# Designing a minibinder against a Micrococcus XRE family regulator

The target is an XRE family transcriptional regulator from Micrococcus.

Target sequence: MDESEIKTALLAEIRAWMGRRQVNQSDMARHMGLTRSAVSRRMSGQQDFTFPELASIAGWLDITLAELFGPVVLQARRSPRTDMVGAGASGSLPRLDSNQQPFD

Starting binder: SRREAIRELRELAERVKDPDVREVGTLLINLYARQPRSGSARSLAKFIARFLYEMVEANPGPGLPPPEAESPEEFAEAILRAAQ

Predicted starting complex, target first:
Amino acid sequence: MDESEIKTALLAEIRAWMGRRQVNQSDMARHMGLTRSAVSRRMSGQQDFTFPELASIAGWLDITLAELFGPVVLQARRSPRTDMVGAGASGSLPRLDSNQQPFD
Amino acid sequence: SRREAIRELRELAERVKDPDVREVGTLLINLYARQPRSGSARSLAKFIARFLYEMVEANPGPGLPPPEAESPEEFAEAILRAAQ
Repeated sequence: MDESEIKTALLAEIRAWMGRRQVNQSDMARHMGLTRSAVSRRMSGQQDFTFPELASIAGWLDITLAELFGPVVLQARRSPRTDMVGAGASGSLPRLDSNQQPFD
Repeated sequence: SRREAIRELRELAERVKDPDVREVGTLLINLYARQPRSGSARSLAKFIARFLYEMVEANPGPGLPPPEAESPEEFAEAILRAAQ
């Protein structure tokens, strides 16, 4: 997993949470104190969010930063060890052992 | 060395005030430590370095990153180099 893949995964996760929270880029711009154009450049990948901006987005979406990073963590855990045995846990691979899906 | 990169990243993570941010940093460092050596693993180390530095910089305390780096970019490159 390289930096480009991580950034792409983070943007996809932000879009998914925005859908779940029924908010749009105008709402994000209002929250962040940015223009709609500035938000659009970040959401298209033309400009990176800073990590403090990502943390602010997580708070705005009412999720933890760990929830925002979840797909990045899950993707990387599936690769290194052929831990694919429990991969049927459909994108809910554990952030912590309390998540039951990876252990058959 | 990779061990040195991990040590430096963990040291920086200890300086993070926000426990949610520290948790993410720790999870990412542990993930990096378990990956086989590769360009992708080194890219992840660089990403973690940038994450931790930016988050410490945004909420500074007395434990700012080591002086050999003056920016998130410089610190991330130093870690990338160490991760070889």

All structures and effects on binding described here are computed predictions, not laboratory measurements.

## Round 1: R50L

What happens when R50L puts leucine in the binder's third helix? The modelled interface deteriorates. Arginine lay against the target's F51, which leucine only grazes. Although leucine is more hydrophobic, it probably lacks the reach. R50 stays.

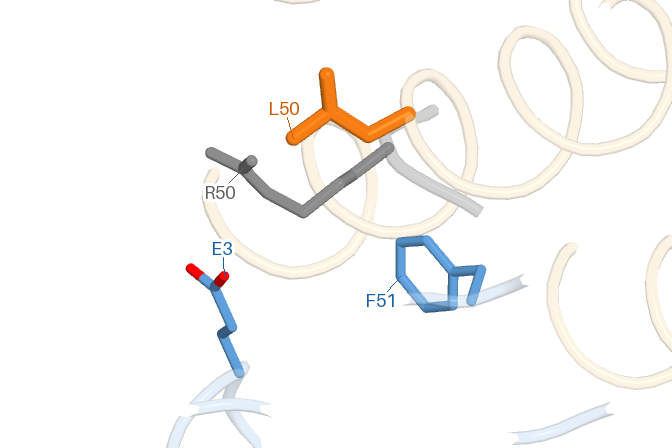
R50L beside the target's E3 and F51, with the old side chain gray, the new one orange and target residues blue. Only one of the repeated predictions is pictured each time, with dashes for its possible hydrogen bonds; a bond that most other predictions lack is treated as absent in the text.

## Round 2: Q35K

How does Q35K, in a binder loop, affect the design? Predicted affinity increases greatly. Glutamine merely brushed the target's A76, whereas lysine donates a hydrogen bond to the backbone of target Q75. The binder repositions, bringing its L44, K46 and F47 against the target's A76, E3 and V72, respectively, while its D20 leaves target T64 and L65. Both the bond and the new seating may contribute. K35 is carried forward.

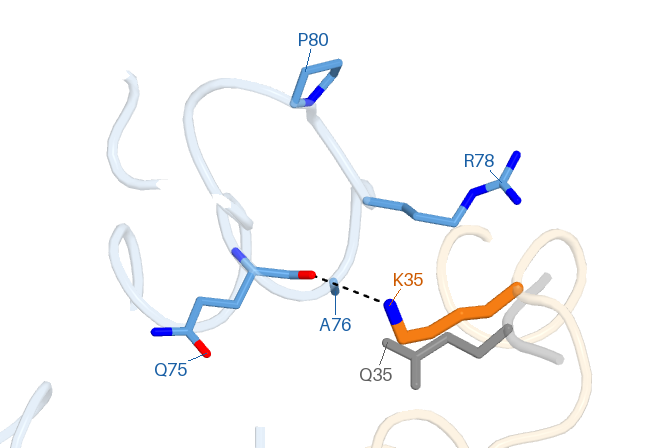
Q35K with the target's Q75, A76, R78 and P80.

## Round 3: P36A/K46R

What comes of P36A/K46R, which alters that loop and the third helix? Against the best design so far, predicted affinity decreases. Binder K46 formed a salt bridge with target E3, but arginine, despite its matching charge, finds no lasting partner. The binder also moves, placing its R34 near the target's similarly charged R77. Position 36 makes no consistent contact either way, and the substitutions' effects cannot be separated. Neither is kept.

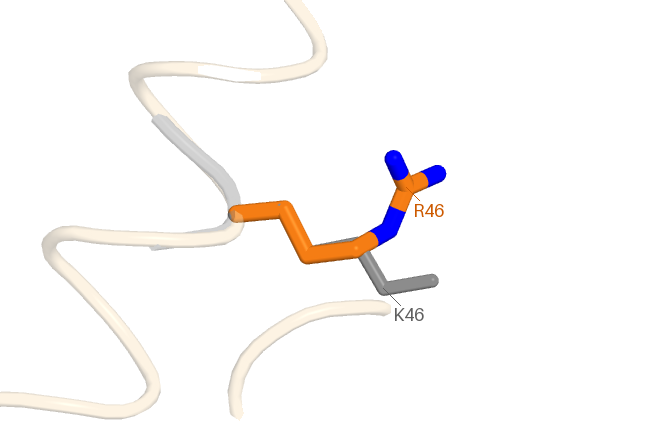
K46R, with the old binder overlaid on the new pose and no target residue close enough to draw.

## Round 4: P36S

And if the loop alone changes, through P36S? The modelled interface deteriorates. Neither proline nor serine engages the target consistently, so direct contacts offer no explanation. Proline restricts the backbone and may hold the loop beside K35 in shape. The binder keeps P36.

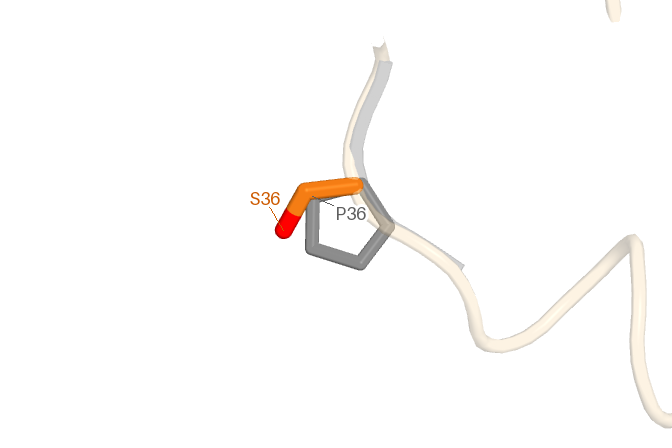
P36S, with the old binder overlaid on the new pose and no target residue within drawing range.

## Round 5: P36A/E54D

How does the binder fare with P36A/E54D, which replaces the loop proline and shortens an acid in the third helix? Predicted affinity decreases sharply. Binder E54 rested against the target's F51 and hydrogen-bonded to its backbone. Aspartate keeps the contact but loses the bond, plausibly because it is too short. A36 still has no regular target partner, but may share responsibility. Both are dropped.

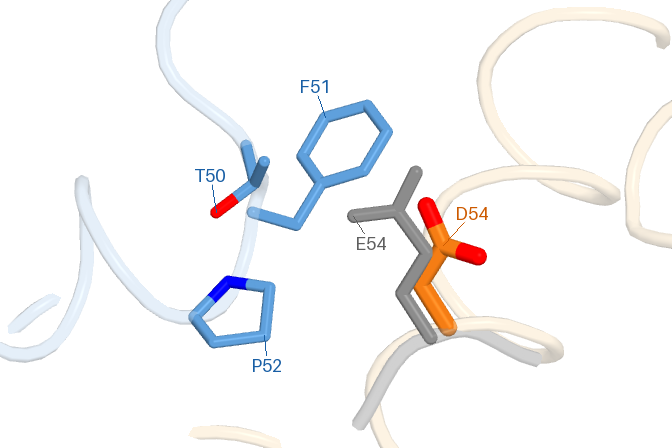
E54D with the target's T50, F51 and P52.

## Round 6: L28Y

What does L28Y do in the binder's second helix? The modelled interface deteriorates severely. Leucine lightly touched the target's F69, V72 and V73. Tyrosine presses against F69 and V73 and hydrogen-bonds to the F69 backbone, but the binder moves, and its K46 loses the salt bridge to target E3. The ring may gain local contacts at the expense of the overall fit. L28 remains.

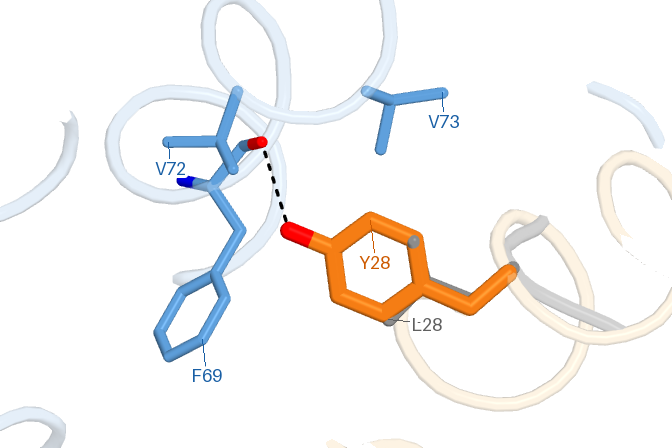
L28Y with the target's F69, V72 and V73, the old binder overlaid on the new pose.

## Round 7: L27Y

What about tyrosine one position earlier, with L27Y? Predicted affinity decreases steeply. The ring makes fuller contact with the target's V73 than leucine did, and the binder changes position. The contacts alone do not explain the loss, though the added bulk may keep the helix from settling. The substitution is discarded.

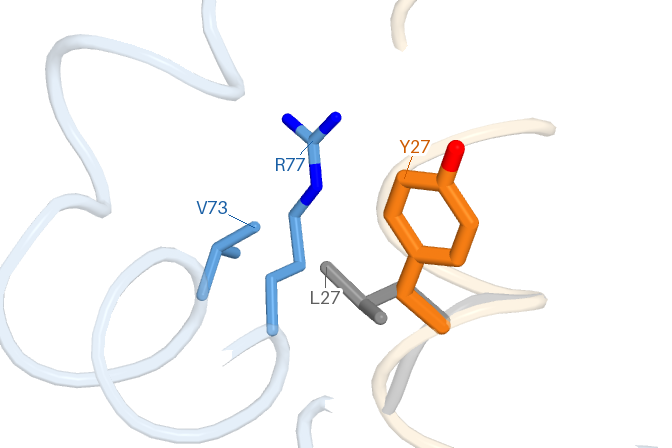
L27Y with the target's V73 and R77, the old binder overlaid on the new pose.

## Round 8: V21R

How does the second helix respond to V21R? The modelled interface deteriorates markedly. Valine skimmed the target's L65, and arginine lies against it, while the repositioned binder gains a salt bridge from its E23 to target R77. A long, charged side chain beside hydrophobic L65 probably costs more than that bridge repays. V21 is retained.

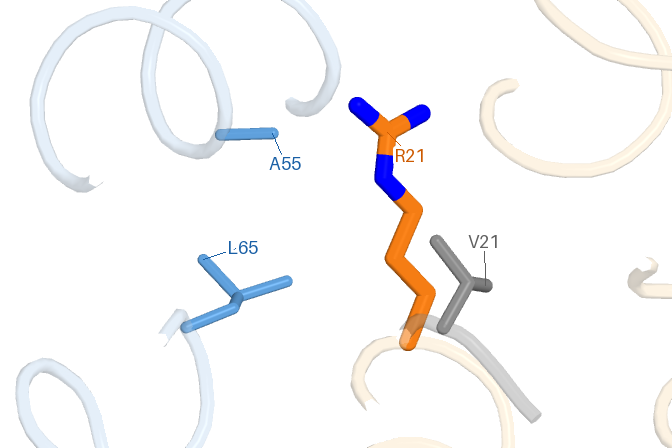
V21R with the target's A55 and L65.

## Round 9: E54G

What follows when E54G removes a side chain from the third helix? There is a large decrease in predicted affinity. Glycine loses both the contact with target F51 and the hydrogen bond to its backbone, leaving a faint touch on target P52. It also tends to destabilize helices. This single substitution suggests that glutamate itself matters here, and E54 stays.

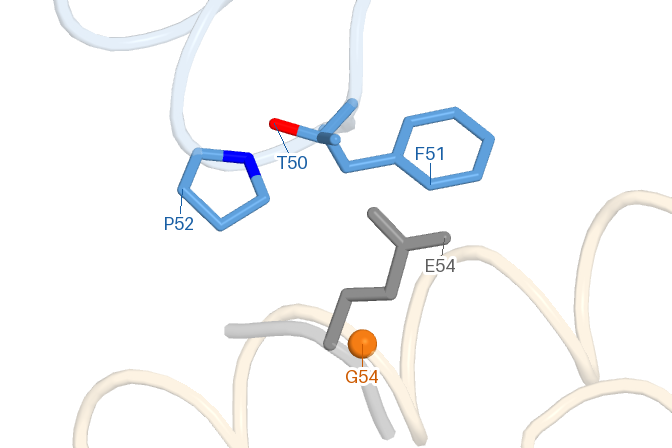
E54G with the target's T50, F51 and P52.

## Round 10: F47M/E54N

Where does F47M/E54N, a pair of substitutions in the third helix, lead? The modelled interface deteriorates drastically, and the binder can no longer be placed reliably. Binder F47 had nestled among the target's I6, L10, F51, F69 and V72, while E54 bonded to the backbone of target F51. Losing the ring, the acid or both could be responsible, and the new residues' contacts cannot be judged. The pair is dropped.

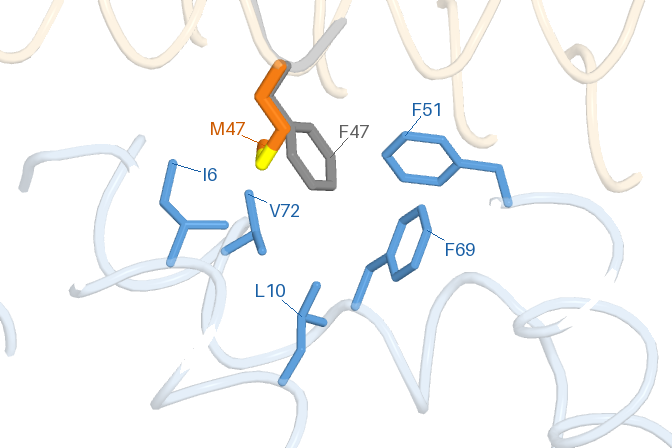
F47M with the target's I6, L10, F51, F69 and V72, the variant overlaid on the earlier design's pose.

## Round 11: L27A

What is the effect of L27A in the second helix? Predicted affinity increases. Alanine sits against the target's V73, which leucine only grazed, suggesting that a small side chain lets the helix approach more closely. As the binder resettles, its D20 regains target T64 and L65 and hydrogen-bonds to the backbone of target A66. Binder L44 and K46 lose the packing gained in round 2, so those contacts appear dispensable. A27 joins K35 in the best design so far.

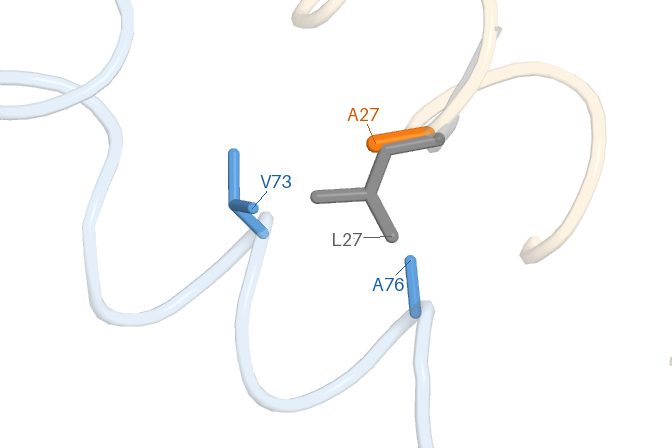
L27A with the target's V73 and A76, the old binder overlaid on the new pose.

## Round 12: A27Q

How does a polar residue do at the same position, with A27Q? The modelled interface deteriorates substantially. Glutamine gives up the contact with target V73 and only brushes target L74. Leucine, tyrosine and glutamine all trail alanine, which points to limited room here. A27 is kept.

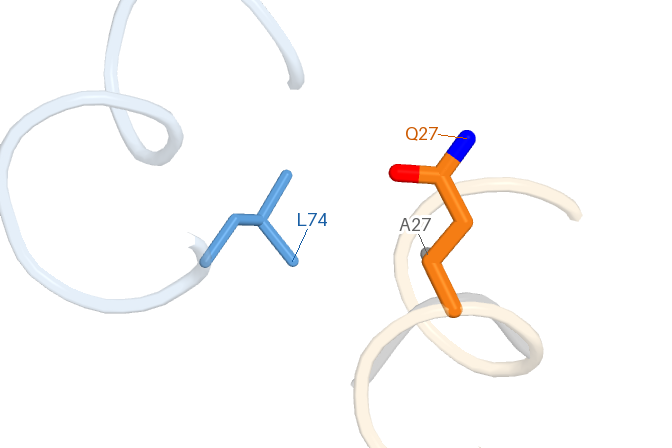
A27Q with the target's L74, the old binder overlaid on the new pose.

## Round 13: N30E/F51M

What results from N30E/F51M, spanning the second and third helices? The modelled interface improves. Position 30 just touches target A76 both before and after. The binder's F51 lay against the target's F51 and L65, whereas methionine contacts target F69. Binder V21 now meets target F51 and L65, and binder L28 reaches target I6, although binder F47 and M55 lose target F51 and P52, respectively. Flexible methionine may let the hydrophobic surfaces mesh better, but neither substitution is tested alone. Both are carried forward.

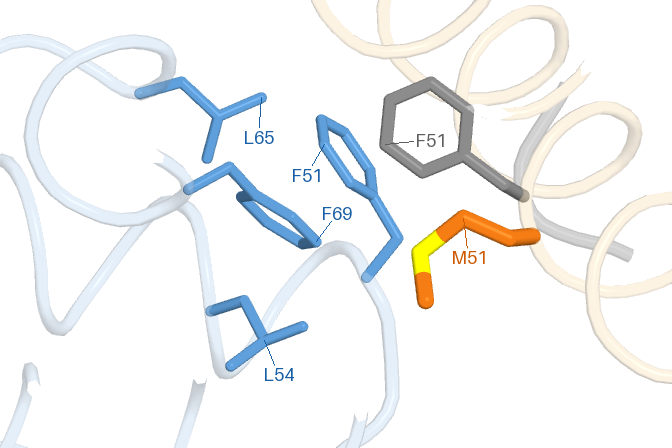
F51M with the target's F51, L54, L65 and F69.

## Round 14: V21T

What does the hydroxyl of V21T do in the second helix? Predicted affinity is essentially unchanged. Threonine resembles valine in shape and keeps its contacts with target F51 and L65. Considered alongside arginine in round 8, this suggests that a compact side chain can afford some polarity. V21 stays.

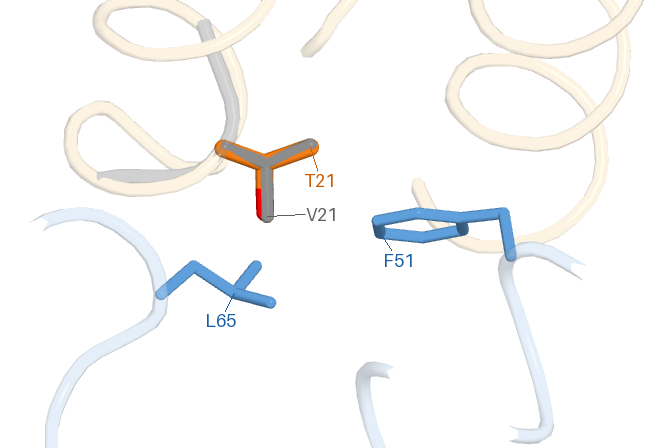
V21T with the target's F51 and L65.

## Round 15: L31I

Further along that helix, what does L31I bring? The modelled interface holds steady. Both isomers lie against the target's M1, V72, Q75 and A76, so this site seems to accept either branching pattern. The binder keeps L31.

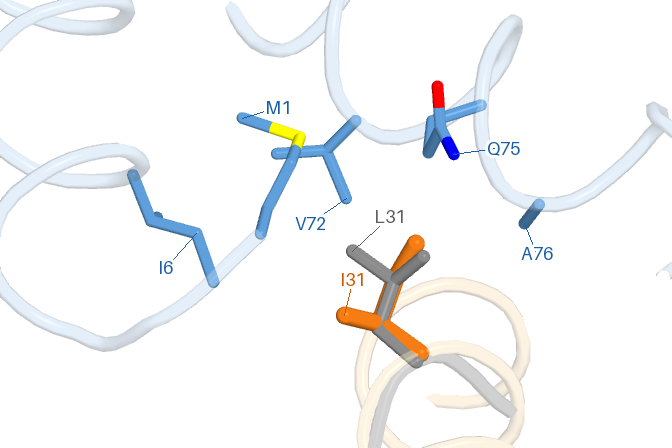
L31I with the target's M1, I6, V72, Q75 and A76.

## Round 16: E57R

How does reversing a charge in the third helix, with E57R, play out? Little changes in predicted affinity. Neither residue has a persistent target partner, which probably explains the indifference. E57 remains.

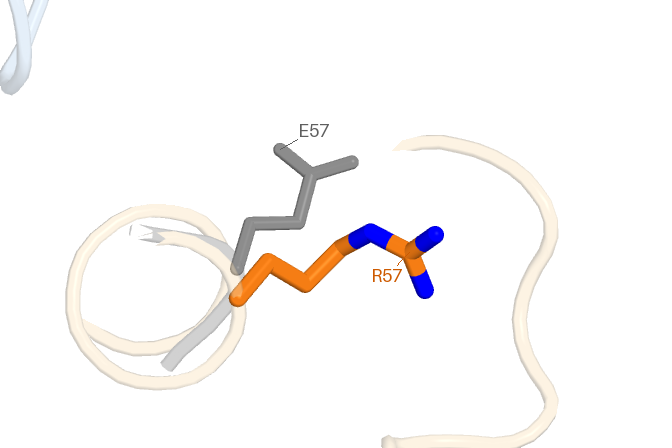
E57R, with no target residue near enough to draw.

## Round 17: L64A

What happens when L64A trims a binder loop residue? The modelled interface stays much the same. Leucine and alanine both lack regular contact with the target, so there is apparently little to gain or lose. L64 is retained.

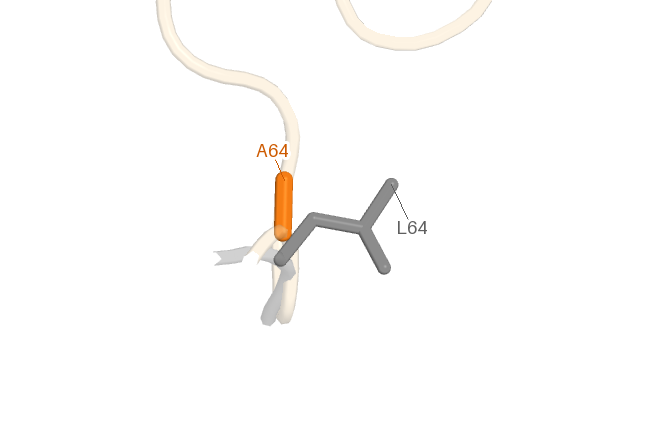
L64A, with the old binder overlaid on the new pose and no target residue close enough to show.

## What this target wants

The best design overall comes from round 13 and carries L27A/N30E/Q35K/F51M. Its interface is modelled with confidence, and its predicted affinity is far above that of the start.

Final binder: SRREAIRELRELAERVKDPDVREVGTALIELYARKPRSGSARSLAKFIARMLYEMVEANPGPGLPPPEAESPEEFAEAILRAAQ

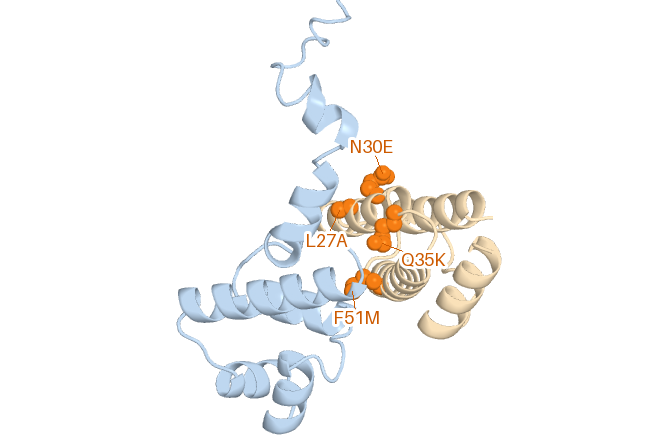
The final complex, with the target pale blue, the binder pale orange and side chains that differ from the start as orange spheres.

The predictions favor a closely fitted hydrophobic face across two binder helices. In the second helix, compact V21 and V24 cover the target's F51, L65 and F69, small A27 meets target V73, and aliphatic L28 and L31 cover target I6, V72 and A76. In the third, aromatic F47 lies against target E3, I6 and K7, with M51 against target F69 and M55 against target F51.

Around that face, they favor polar side chains that reach the target's backbone: binder D20 at L65 and A66, R34 at Q75, A76 and R78, and E54 at F51. Lysine is preferred to glutamine at binder position 35, although in the final model it rests against target D2 instead of bonding to Q75.

The predictions argue against arginine at binder position 21, larger side chains at 27, tyrosine at 28, leucine at 50, and replacing P36 or E54. An extra contact or hydrogen bond seems to help only when the whole binder still sits well.